Substitutions in a minibinder against TDP-fucosamine acetyltransferase

The target was TDP-fucosamine acetyltransferase from Chlorobiaceae, or possibly one domain of it. Its site combined helices and loops, with hydrophobic side chains set among charged ones.

Target sequence: MLLASSFAGIKTGIKHIMHIRQATITDIPFCTELLAELFRQEKEFMPRRDLQETGLEMIINNPGTGTVLVAEPRQGDLAGMLVLLYTVSTALGGKAMLLEDMVVAPAWRRQGVGSALVSHACRYAAQNGFKRITLLTDPDNAAAHHLYERHGFRSSGMKVFRNIVAPEG

Starting 78-residue binder: MSYEEFVKTLSKEQLEELFDSTEKVAKRNNVFFANLAERLEKEGASEEAVNKAKQKGLDRAKIYQEKLRAIKKELAAQ

Predicted structure:
Amino acid sequence: MLLASSFAGIKTGIKHIMHIRQATITDIPFCTELLAELFRQEKEFMPRRDLQETGLEMIINNPGTGTVLVAEPRQGDLAGMLVLLYTVSTALGGKAMLLEDMVVAPAWRRQGVGSALVSHACRYAAQNGFKRITLLTDPDNAAAHHLYERHGFRSSGMKVFRNIVAPEG
Amino acid sequence: MSYEEFVKTLSKEQLEELFDSTEKVAKRNNVFFANLAERLEKEGASEEAVNKAKQKGLDRAKIYQEKLRAIKKELAAQ
Repeated sequence: MLLASSFAGIKTGIKHIMHIRQATITDIPFCTELLAELFRQEKEFMPRRDLQETGLEMIINNPGTGTVLVAEPRQGDLAGMLVLLYTVSTALGGKAMLLEDMVVAPAWRRQGVGSALVSHACRYAAQNGFKRITLLTDPDNAAAHHLYERHGFRSSGMKVFRNIVAPEG
Repeated sequence: MSYEEFVKTLSKEQLEELFDSTEKVAKRNNVFFANLAERLEKEGASEEAVNKAKQKGLDRAKIYQEKLRAIKKELAAQ
């Protein structure tokens, strides 16, 4: 994680009001560069930007599938993002969601951006009848764990298994 | 506060980082909308739909160029 200390010198006396809104297509280039910049700094692997763009476009153009939230400070560039994907829980008999791709721009870290995004997501879920939010996070990211716990998330003992499905031709 | 006023609040190091990140987004913007327009053409979308995608890219590119100019102007002043 690149600490917001690289931008910790945003001069005192400037107040940044964080507006959380749904993304539009014009936000996609920022979102993909935000994701790519984080991966370059933390893990040294290169996600496929074309695939990320396609996925974000599918969500933005199909609001029944989910929503992309962006954090927009009053001034400056966008500060962060997250993705909500909608699911159905048969156990809860209702709508649920996955929270993915929560990223805060290095310049905006430790300034409440992640908290604003997660708080908005939780409020949105409650207001729209979603019964659960599930997220996956790296086990060694204590700052993210603290953030999520402050917003009512609790860790799960479940293991995650994935099958990368090959197309049938 | 205007974007020009905002960039005046930043240190030289912050301005350099902001310029680099803005330049990367501007480049990605041009690639994304060019690819979108091309895909729409190949899928048989109307000329109007293709032109609208191109125009969205151009409008956004203008915003990024204005931001880059403001950052560069402030870097020169410091």

All structures, and all gains or losses in binding, were computed rather than measured. Each mutant was made from, and compared with, the best design so far, called the reference.

In this binder, Y3F+Q14E was predicted to reduce binding sharply. Y3, in helix 1, had rested against target G76, while Q14, in helix 2, only grazed target S6, G9 and I10. The mutant could not be placed reliably on the target, so contacts did not explain the loss.

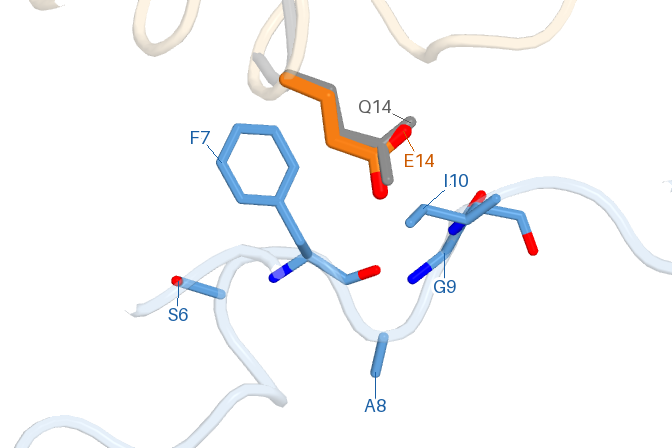
Q14E near target S6 to I10, overlaid on the reference pose, with the old side chain gray, the new one orange and target residues blue. Dashes in these pictures mark polar contacts in a single prediction; the discussion ignores those that don't recur across predictions.

The F6W+Q14E variant was predicted to be a stronger binder than the reference. F6 had touched target H16, Q75 and G76; tryptophan kept the latter two and reached target W108. Its larger ring may have covered this surface better, as E14 made no lasting contact, though neither substitution was tested alone. Both were carried forward.

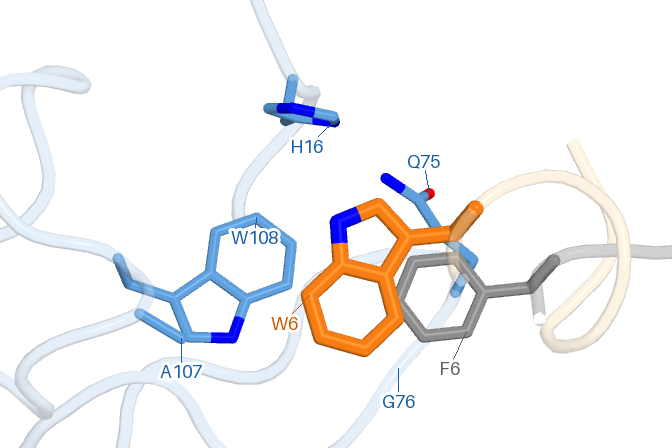
F6W with target H16, Q75, G76, A107 and W108.

L18D+F32Y left the design a stronger binder in the prediction. L18 had only brushed target D77, and D18 had no steady partner. Y32 lost phenylalanine's contact with target I25 but stayed against I28, P29, E53 and E57, adding a hydrogen bond to E57. Binder R60 also gained a salt bridge to target D27. Either polar link may have helped, and this mutant became the reference.

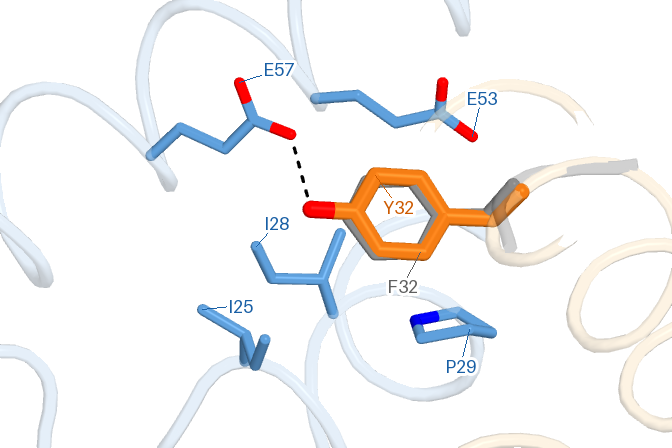
F32Y with target I25, I28, P29, E53 and E57.

Judged against the reference, the modelled hold of R28K+R60Q was far looser. At binder position 28, lysine traded a salt bridge with target E53 for one with E33. In helix 3, the shorter, neutral Q60 lost arginine's bridge to target D27 and hydrogen bond to T26, a plausible cost that was not isolated.

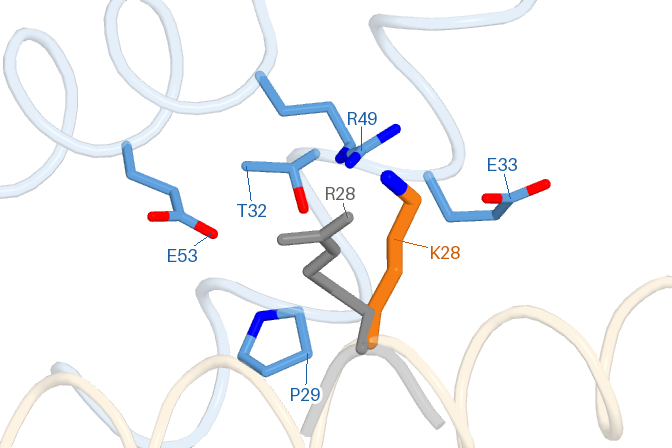
R28K with target P29, T32, E33, R49 and E53.

With V25E+F33L, binding was expected to be much poorer. V25 had lain against target F30 and E33, and binder F33 against target I25 and T26. No dependable complex emerged. Glutamate may have been repelled by target E33, while leucine offered less hydrophobic surface than the ring it replaced.

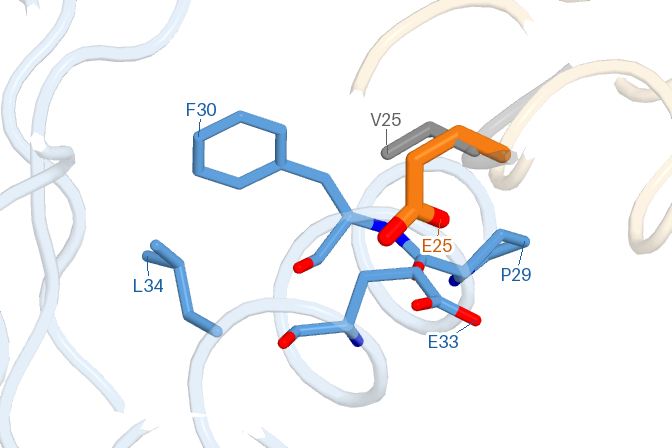
V25E overlaid on the reference pose, with target P29, F30, E33 and L34.

Binding was computed for Y32L+R60K, which hurt it badly. The mutant's position was uncertain, but leucine could not reproduce tyrosine's hydrogen bond to target E57. Lysine kept the positive charge, yet perhaps could not engage target T26 and D27 together as arginine had.

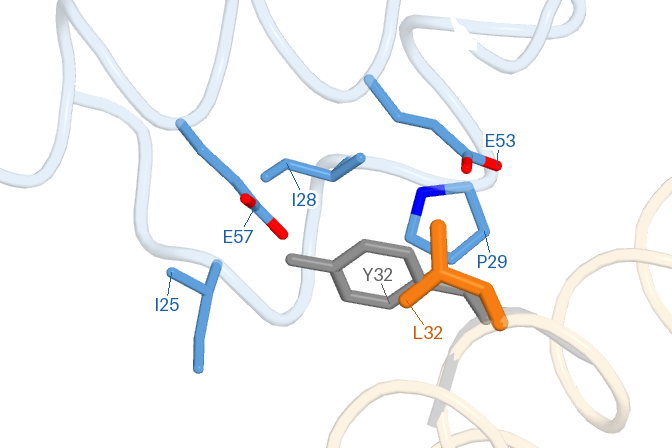
Y32L overlaid on the reference pose, with target I25, I28, P29, E53 and E57.

In this binder, R28E+Y64W greatly reduced predicted binding. R28 had formed a salt bridge with target E53, whereas Y64 scarcely reached target F30. Reversing a charge beside an acidic surface probably introduced repulsion, although there was no trustworthy complex to confirm this or exclude a role for the bulky tryptophan.

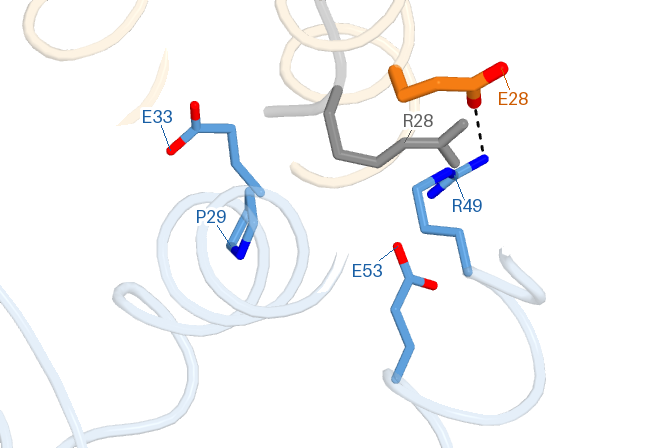
R28E with target P29, E33, R49 and E53.

The Y32W+K67V variant was modelled as a far weaker binder than the reference. It removed both the hydroxyl that bonded to target E57 and the charge that paired with target D77. Tryptophan might also have crowded target I28 and P29, but the binding arrangement was unresolved.

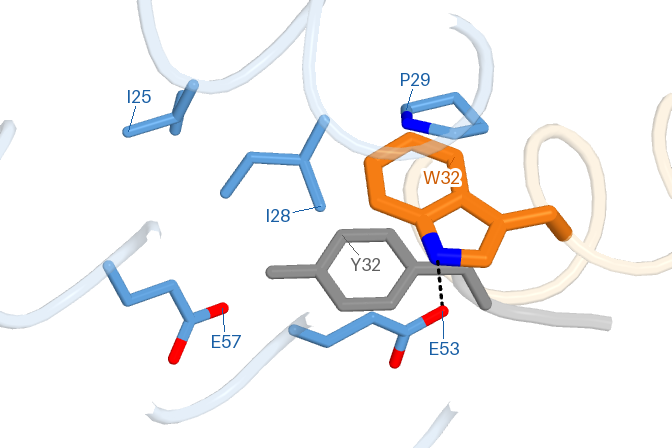
Y32W with target I25, I28, P29, E53 and E57.

Y3F alone left the binder with stronger predicted binding, and was carried forward. Both rings lay against target R74 and D77, so local contacts did not explain the gain. Elsewhere, binder D18 met target A107, binder K24 met target E33, and binder R60 hydrogen-bonded to the backbone of target T26, suggesting a subtle resettling. Y3F+Q14E had fared badly in the starting design, yet the reference now held both, so their effect apparently depended on the surrounding sequence.

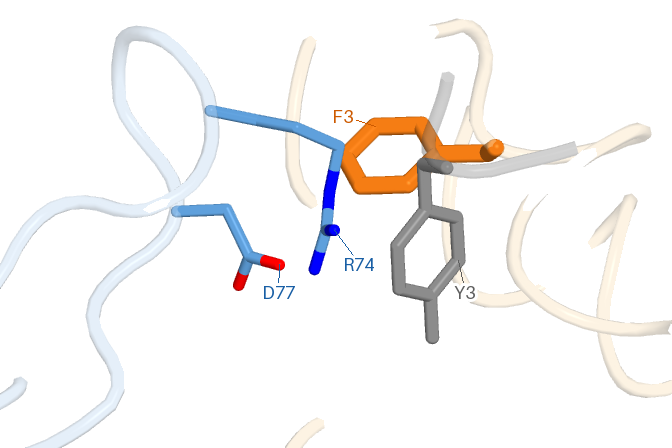
Y3F with target R74 and D77.

Against this new reference, the computed hold of V25I+R60Q was much looser. No convincing placement was found. Isoleucine added bulk where valine had fitted against target F30 and E33, and glutamine again removed the charge facing target D27; either could have been responsible.

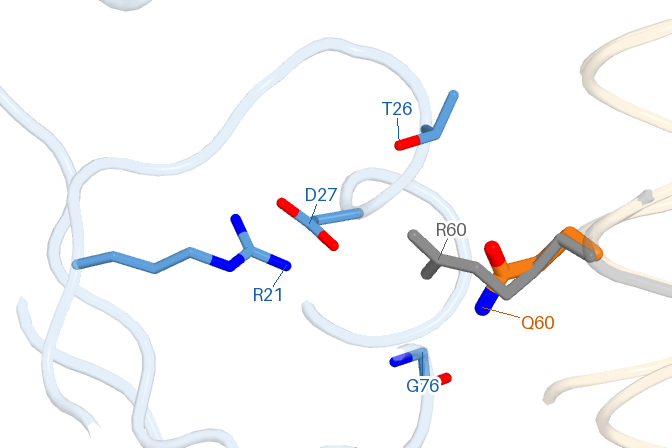
R60Q overlaid on the reference pose, with target R21, T26, D27 and G76.

With N35K, binding was expected to be far poorer. Neither side chain at this helix 2 position contacted the target consistently. Binder W6 lost its contact with target H16, hinting at an indirect effect, but the size of the drop remained unexplained.

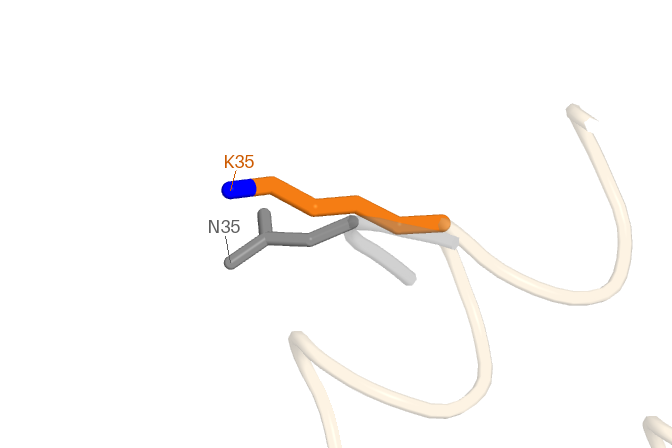
N35K, with no target residue close enough to be drawn.

Binding was modelled for V25I+N35K, which hurt it severely. I25 retained valine's contacts with target F30 and E33, and K35 now formed salt bridges with target D50 and E53. However, the binder shifted, and its W6 again lost target H16. New salt bridges thus did not guarantee a better interface.

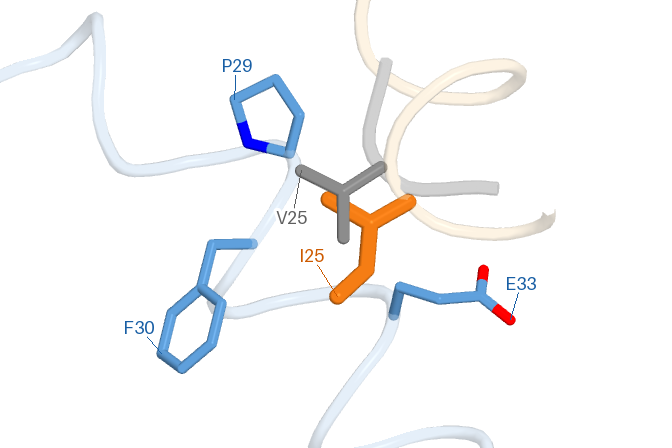
V25I with target P29, F30 and E33.

In this binder, K24S+K67H reduced predicted binding steeply. Serine replaced lysine's packing against target E33 with a hydrogen bond, while histidine lost the salt bridge to target D77 and hardly reached that loop. Removing positive charges beside these acidic residues probably cost more than the hydrogen bond returned.

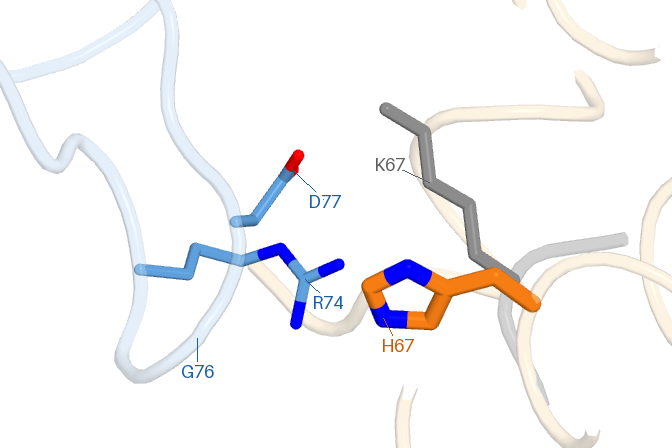
K67H with target R74, G76 and D77.

The S21L variant was predicted to be a much weaker binder than the reference. Serine, in helix 2, had only skimmed target P106. Leucine met target E33, but the binder moved: its F33 left target P29, and its R60 lost the bonds to target D27 and the T26 backbone. The larger side chain seemed to gain its contact at the expense of better ones.

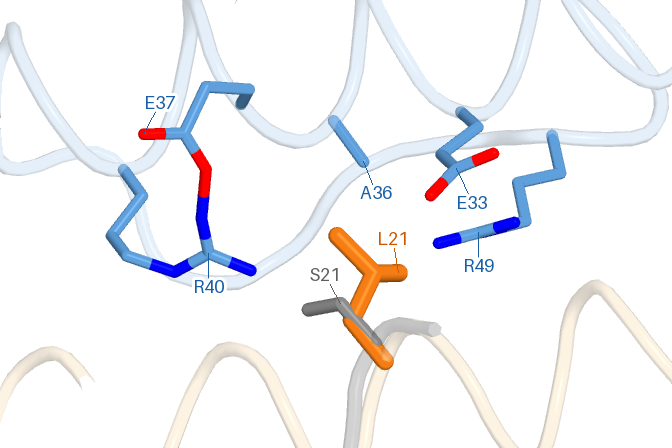
S21L with target E33, A36, E37, R40 and R49, the old binder overlaid on the new pose.

F3Y+K24H left the design a far weaker binder in the prediction. H24 touched and hydrogen-bonded to target E33, but the restored tyrosine only grazed target R74 and D77, and binder W6 lost target W108. This agreed with the earlier benefit of Y3F, although losing lysine's charge may also have mattered.

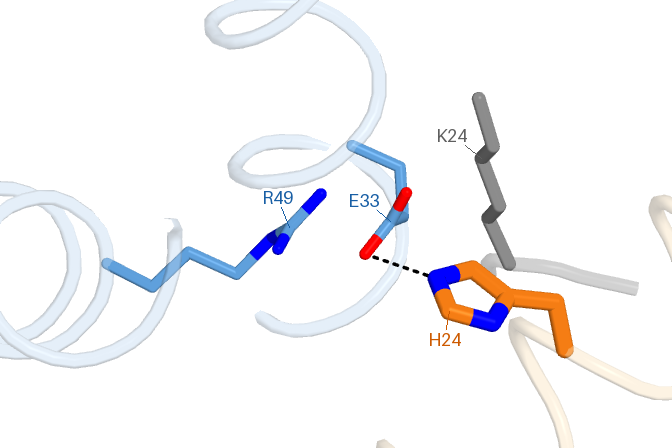
K24H with target E33 and R49.

The best design was therefore Y3F+F6W+Q14E+L18D+F32Y, predicted to bind far better than the start and with a confidently modelled interface.

Final sequence: MSFEEWVKTLSKEELEEDFDSTEKVAKRNNVYFANLAERLEKEGASEEAVNKAKQKGLDRAKIYQEKLRAIKKELAAQ

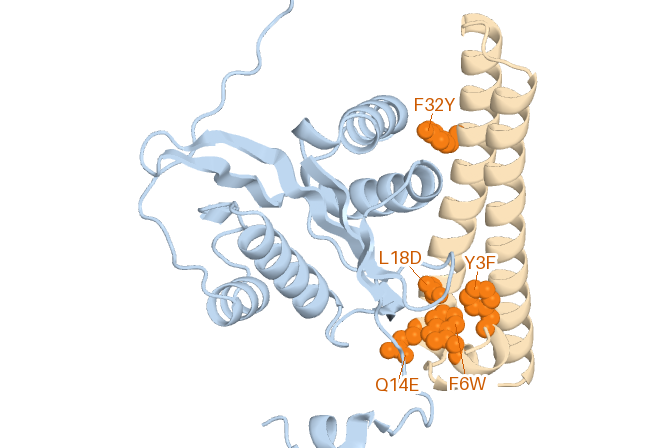
The final complex, with the target pale blue, the binder pale orange and side chains that differ from the start as orange spheres.

Overall, the predictions favored aromatic side chains in binder helix 1: F3 against target R74 and D77, and W6 against target H16, R74 and W108. In helix 2, they favored compact V25 beside target F30, binder F33 over target T26 and P29, and tyrosine at position 32, covering target I28 and P29 while bonding to E57. Around these, they favored long, positive side chains, with binder K24 and R28 facing target E33, and binder R39, R60 and K67 facing target E57, D27 and D77, respectively. Most of these preferences came from paired substitutions, and R39 was never varied. The predictions argued against removing or reversing the tested positive charges, placing leucine at binder position 21 or lysine at 35, and gaining a contact by displacing established ones.